Designing an antibody Fv against alpha-glucosidase SusB

The starting design is an antibody Fv whose heavy chain (HC) and light chain (LC) rest against strands and a neighboring helix of alpha-glucosidase SusB from Sphingobacteriaceae.

Target: MHTTLVKQLALYVTMYSPLQMAADLPENYEAHQDAFQFIKDVGVDWDDTKILEAEPGDYITIARKEKGKANWFIGAITDENSRQSLISLSFLDKGKKYATIIYKDGKDADWKTNPEAYTIEKRIVTSSSTLKLNLAKGGGAAISLIPVR

Starting design: VH: DVQLQESGPSLVKPSQTLSLTCSVTGDSVSDDSWSWIRKFPGNRLEYMGYVYNEGEIEYNPSLKSRISITRDTSKNQYYLDLNSVTTEDTATYYCANLQGDYWGQGTLVTVSA VL: DIVLTQSPATLSVTPGNSVSLSCRASQSVRFFLHWYQQKSHESPRLLIKYIRKLESGIPSRFRGRGRGTRFRLSINSVETEDFGMYFCQQSDSQPRTFGGGTKLEIK

Computed backbone of the complex, before any changes:
């Protein structure tokens, strides 16, 4: 597969397939407990879906709202080309703050040479925030947004 | 090479405001999250507060009524103001990025009459 | 506030021997547990993020492990440059907090 680890996490948001989501969990879990926390957190069913960016065959960024909860998840993926994505969070409820965990490609991540180079960052965001995402070649970003109130 | 440097007074009188500046080179203050941390006598470290990339700020609840953190993108600096200091605020003050990769060298601030 | 309790407070060791430092959290911090070193007259230096992820430039003799509320930092074959203070730090809950530290000193 021509993917970074973080792109695989993003696919849990962009690909709506429970069977696909279960395929790799046991074998990779212990090696990457920090990155696989996202898999524990991500929802399995959605109340809302927002396509934030898309170019068929090239890249897609999708936000999904967890069914029955105020939690949102964002998956962003790219092809063999790296890219920078600017994501408006205006779809979030106004007047709320969101505890945000960003799983993103590290600066030297590459699907071929360094596919497990990733970083994890915490932020506080609102509906007025914009996220800047740097996606590696064959890479992505996975984001959880949980209301703090 | 990212470098951080604290500047400000080394001596502040009780009830005054302690004001410190962190100067950043090699990175933009708008492209990272930044914190102020202090080390008390006896080796206790305390996060005072931090400002995230996107502009949201969190303060340690123990300081919330007295603390202010601000940024100035044009000077590539961020600031700490701590009001109404007492001798219990005597500490070495550090600026650091929130990820913890880069720290200033620290500045000792003594609060004494 | 999440309290991080480090033990022992002081650990005396002969260079070449191995040590293990303990950090216990008052509640789960998930994987948001980090380790810092601080030598005399220096700023803290980040060693390990997210329990076990070794920072660039940190020797492989440093290792982190743990889960939930119990964490350890191991130093295999301590070198003279390793003496100093070691702090665990959590970033799971506001406010972020440090442990009280363990002093590693020459025996």

Numbering runs sequentially along each chain, and residues without an HC or LC label belong to the target. All structures and mutation effects here come from computer prediction rather than experiment.

LC Phe31 and LC Tyr50 lie against the helix residue Asp34 and the strand residue Ile120, with LC Tyr50 hydrogen bonding to the latter's backbone. LC Phe32 covers Ile101, Ile120 and Lys122, and LC Arg30 sits near that lysine. HC Tyr52 leans on Arg123, which forms a salt bridge with HC Glu54.

What does HC Tyr52→Asn / LC Phe32→Tyr do to the starting design?

Prediction: It is expected to reduce affinity greatly, and the Fv cannot be placed reliably. Asparagine removes the CDR-H2 ring that lay against Arg123, while tyrosine adds a hydroxyl to the CDR-L1 ring beside Ile101 and Ile120. Either could be responsible.

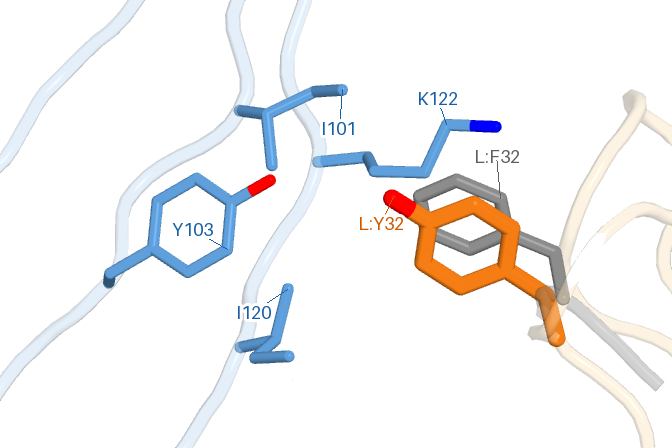
LC Phe32→Tyr near Ile101, Tyr103, Ile120 and Lys122, with the old side chain gray, the new one orange and target residues blue. In every panel, a dashed line is a polar contact in that particular model; the description keeps to bonds found in a majority of the models.

How does HC Glu56→Val / HC Gln99→Arg fare?

Prediction: This pair is expected to reduce affinity. HC position 56, in CDR-H2, has no lasting contact with either side chain. In CDR-H3, HC Gln99 grazed Ile120 and Glu121, whereas arginine only brushes Thr119. LC Lys53 gains a hydrogen bond to Tyr118, so the contacts leave the loss unexplained.

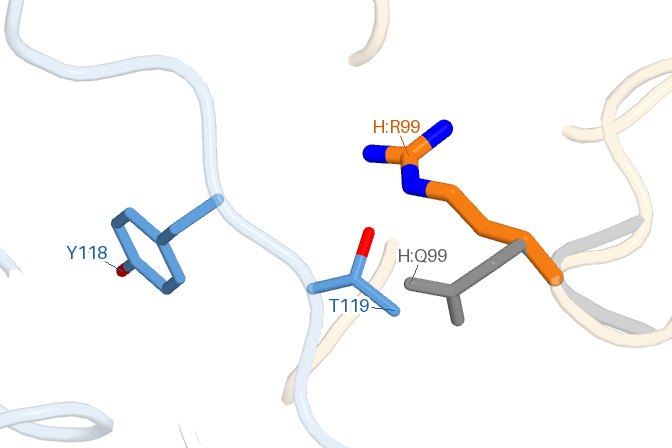
HC Gln99→Arg near Tyr118 and Thr119, with the old binder laid onto the new pose.

What follows from HC Ser33→Tyr / LC Phe32→Met?

Prediction: A large reduction in affinity is expected, with no dependable binding arrangement. HC Ser33, in CDR-H1, had no steady contact, and tyrosine may be too bulky there. Methionine simultaneously replaces the ring covering Ile101, Ile120 and Lys122, so the cause is uncertain.

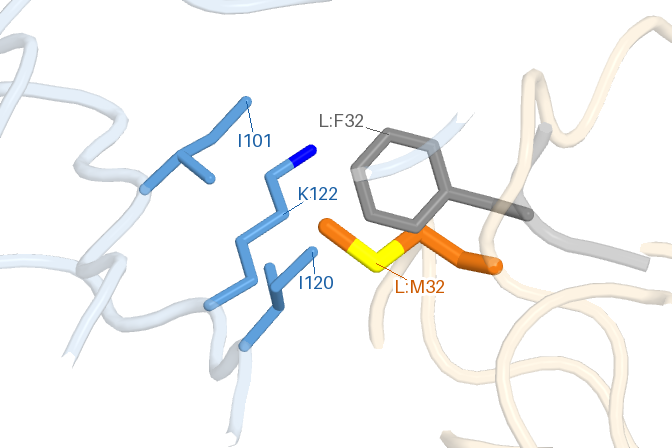
LC Phe32→Met beside Ile101, Ile120 and Lys122.

What about HC Ser33→Ile / LC Ser91→His?

Prediction: Affinity is expected to fall. HC Ile33 now reaches Glu121, and LC His91, in CDR-L3, grazes Ile120 as well as the Lys122 that serine brushed. Setting a hydrophobic group against a carboxylate may bring little benefit, though these added contacts do not clearly explain the drop.

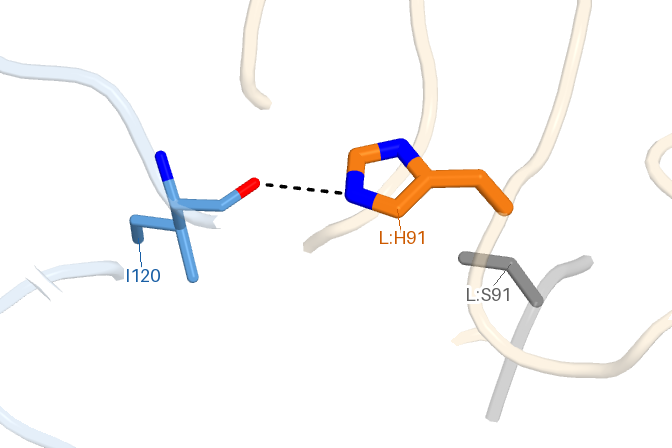
LC Ser91→His beside Ile120.

How does LC Arg30→His / LC Asp92→Lys compare?

Prediction: Affinity is expected to stay about the same. Histidine removes the CDR-L1 positive charge near Lys122 and rests on Gln37. In CDR-L3, however, lysine puts another positive charge near Lys122, and the backbone hydrogen bond from LC Asp92 is lost. One repulsion seems to replace another, and the starting design stays.

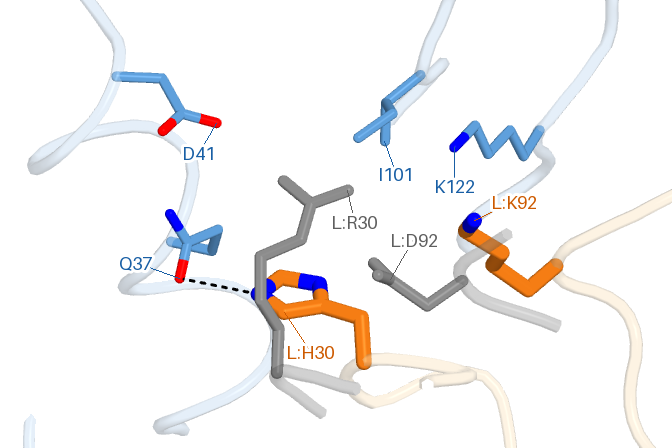
LC Arg30→His / LC Asp92→Lys with Gln37, Asp41, Ile101 and Lys122.

What is the effect of LC Phe31→Val / LC Phe32→Asp?

Prediction: Little change in affinity is expected. Valine touches Gln33 and Asp34 but gives up Gln37 and Ile120. Aspartate trades hydrophobic cover for a salt bridge to Lys122. The repulsion from LC Arg30 disappears, as do the hydrogen bonds from LC Tyr50 and LC Asp92. Better charge pairing may offset these losses. Neither mutation is kept.

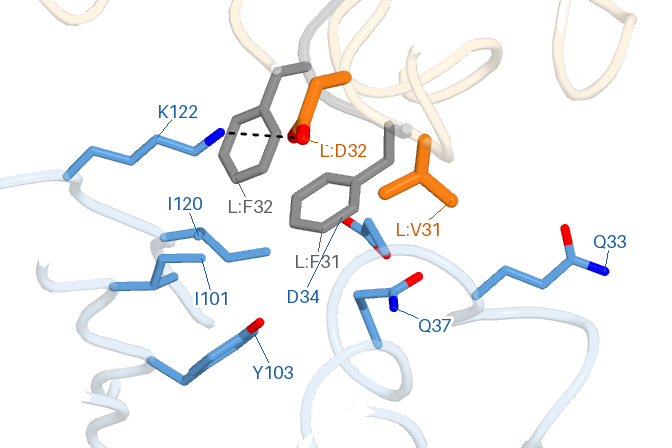
LC Phe31→Val / LC Phe32→Asp with Gln33, Asp34, Gln37, Ile101, Ile120 and Lys122.

What happens with HC Ser33→Ala / HC Tyr52→Ile?

Prediction: These mutations are expected to reduce affinity sharply, leaving the Fv's position unresolved. Alanine removes a hydroxyl that had no stable target partner. Isoleucine is hydrophobic but lacks the flat face that tyrosine offered Arg123, which makes it the likelier, though unproven, cause.

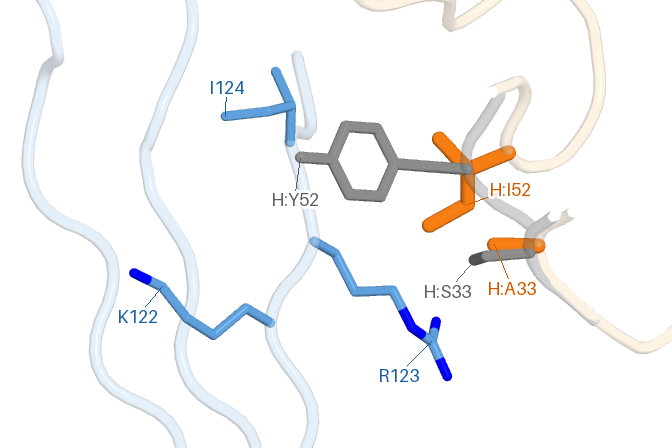
HC Tyr52→Ile / HC Ser33→Ala near Lys122, Arg123 and Ile124, with the variant laid onto the earlier pose.

Where does HC Tyr52→Asp / HC Glu54→Tyr lead?

Prediction: Much lower affinity is expected, and no trustworthy complex emerges. CDR-H2 still has a ring and an acid, but in exchanged positions. The original ring contact and salt bridge with Arg123 probably depend on where each group sits.

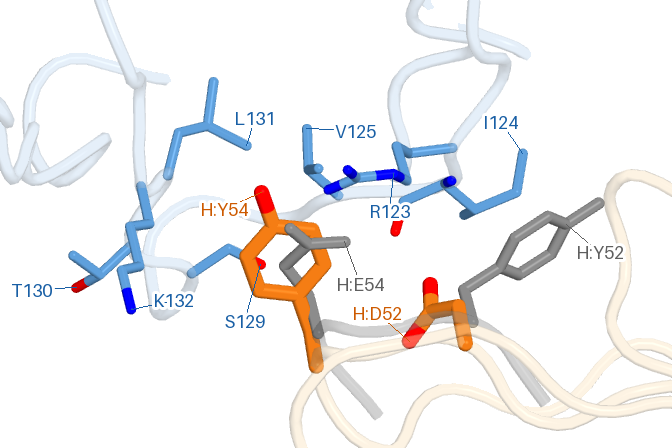
HC Glu54→Tyr / HC Tyr52→Asp near Arg123, Val125, Thr130 and Lys132, with the variant laid onto the earlier pose.

What comes of LC Phe32→Met / LC Lys53→Arg?

Prediction: The pair is expected to enhance affinity and becomes the best design so far. In CDR-L2, lysine only skimmed Asp34 and Tyr118. Arginine, with its broad guanidinium group, forms a salt bridge to Asp34 and both lies against and hydrogen bonds to Tyr118. Methionine keeps Ile101 and Lys122 but loses Ile120, so arginine plausibly supplies the gain. Methionine's presence here also points to HC Tyr33 as the trouble in its earlier pairing.

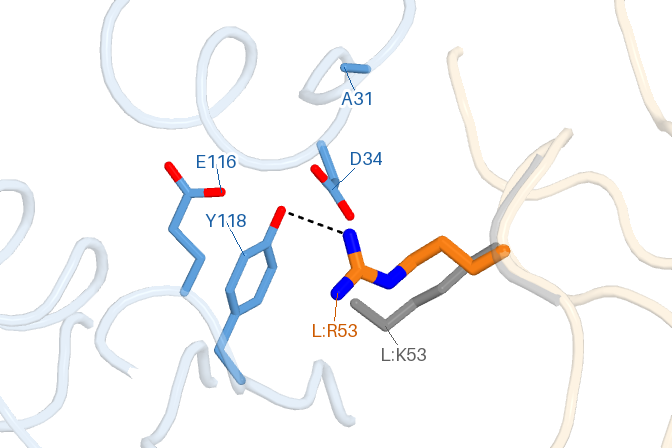
LC Lys53→Arg with Ala31, Asp34, Glu116 and Tyr118.

On this design, what does HC Asn53→Tyr / HC Glu58→Asp do?

Prediction: It is expected to reduce affinity. The Fv shifts, and HC Tyr53 in CDR-H2 leaves the asparagine's place on Arg123 to rest on Lys132 and hydrogen bond to Gln84 and Asn134. The shorter HC Asp58 loses Ile124, as does HC Tyr52. The new bonds apparently do not make up for the losses.

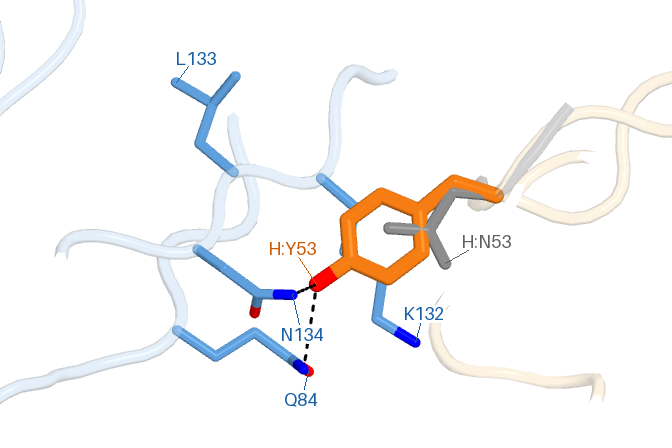
HC Asn53→Tyr near Gln84, Lys132 and Asn134, with the old binder laid onto the new pose.

How does HC Ser33→Thr / HC Tyr52→Phe turn out?

Prediction: Affinity is expected to drop steeply. As the Fv shifts, threonine brushes Glu121 where serine brushed Arg123. Phenylalanine keeps Arg123 and gains Glu121, but loses Lys122 and Ile124. The missing hydroxyl or the added methyl may matter, but the contacts hardly explain so large an effect.

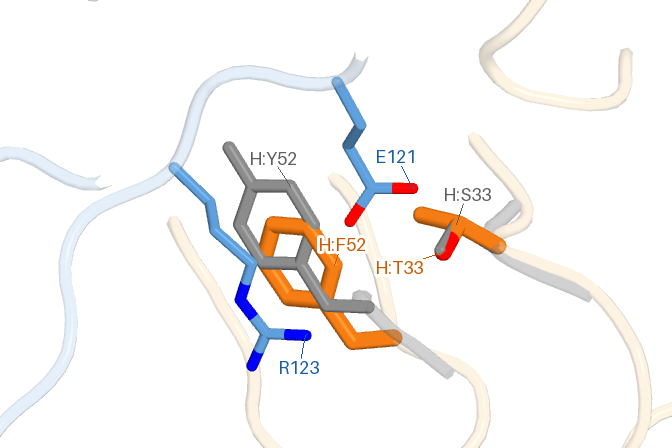
HC Tyr52→Phe / HC Ser33→Thr near Glu121 and Arg123, with the old binder laid onto the new pose.

What results from HC Glu56→His / LC Arg53→Lys?

Prediction: Reduced affinity is expected, and the pose moves. In the best design so far, HC Glu56 pairs with Lys97 and touches Ile124 and Thr126, while histidine holds none of these. LC Lys53 still lies on Tyr118 but lacks arginine's hydrogen bond to it and the salt bridge to Asp34. Both losses could contribute.

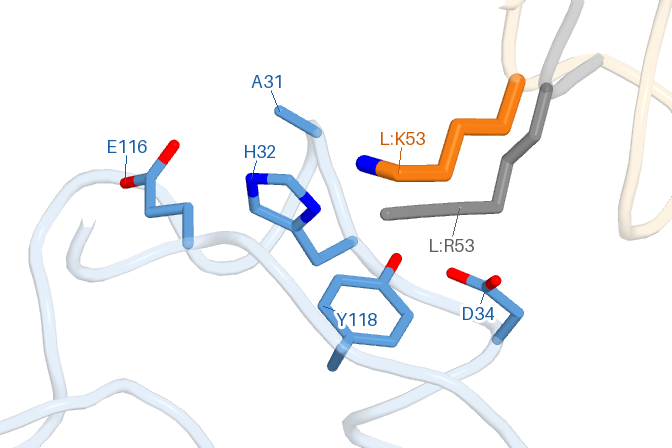
LC Arg53→Lys with Ala31, His32, Asp34, Glu116 and Tyr118.

What does LC Arg30→Glu / LC Met32→Phe bring?

Prediction: It is expected to enhance affinity, and both mutations carry forward into the best design so far. Glutamate turns the repulsion with Lys122 into a salt bridge, and the restored ring regains Ile120. Their separate shares are unknown. The Fv also shifts, pairing HC Asp27 with Lys107, but that bridge appeared in weaker designs too.

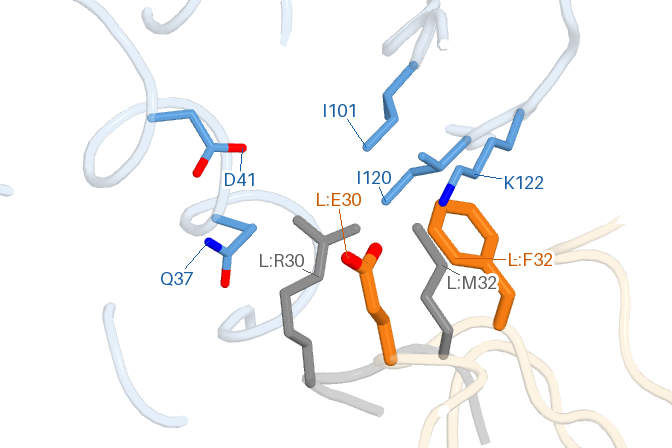
LC Met32→Phe / LC Arg30→Glu with Gln37, Asp41, Ile101, Ile120 and Lys122.

How does HC Tyr52→Trp / LC Arg53→Ile fare?

Prediction: This design is expected to reduce affinity. Tryptophan keeps the tyrosine's contacts with Glu121 and Arg123. Isoleucine cannot make arginine's hydrogen bonds to the side chain and backbone of Tyr118, and merely skims Ala31 and Asp34. That loss is the more visible explanation, though tryptophan may contribute.

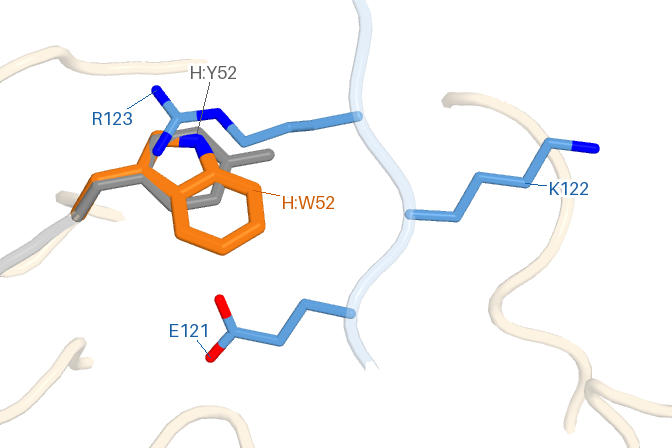
HC Tyr52→Trp beside Glu121, Lys122 and Arg123.

The best design overall differs from the start by LC Arg30→Glu / LC Lys53→Arg and is expected to enhance affinity greatly, with a confidently modelled interface.

Final design: VH: DVQLQESGPSLVKPSQTLSLTCSVTGDSVSDDSWSWIRKFPGNRLEYMGYVYNEGEIEYNPSLKSRISITRDTSKNQYYLDLNSVTTEDTATYYCANLQGDYWGQGTLVTVSA VL: DIVLTQSPATLSVTPGNSVSLSCRASQSVEFFLHWYQQKSHESPRLLIKYIRRLESGIPSRFRGRGRGTRFRLSINSVETEDFGMYFCQQSDSQPRTFGGGTKLEIK

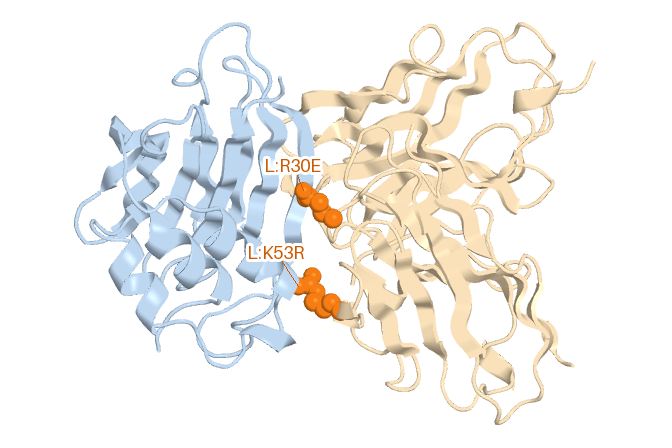
The whole final complex, with the target pale blue, the binder pale orange and side chains that differ from the start as orange spheres.

The predictions favor a binder centered on the target stretch from Tyr118 to Arg123. They favor arginine at LC position 53 to hydrogen bond with Tyr118, and aromatic cover for Ile101, Ile120 and the Asp34 helix from LC Phe31, LC Phe32 and LC Tyr50, although LC position 32 can tolerate other residues. Acids suit the target's basic residues: LC Glu30 and LC Asp92 at Lys122, HC Glu54 and HC Glu56 at Arg123, and HC Asp27 at Lys107. They also favor keeping HC Tyr52 and HC Ser33, since every design that changed either did worse, though always alongside another mutation. On these predictions, avoid positive charge beside Lys122 and replacements for LC Arg53 that give up its hydrogen bonds.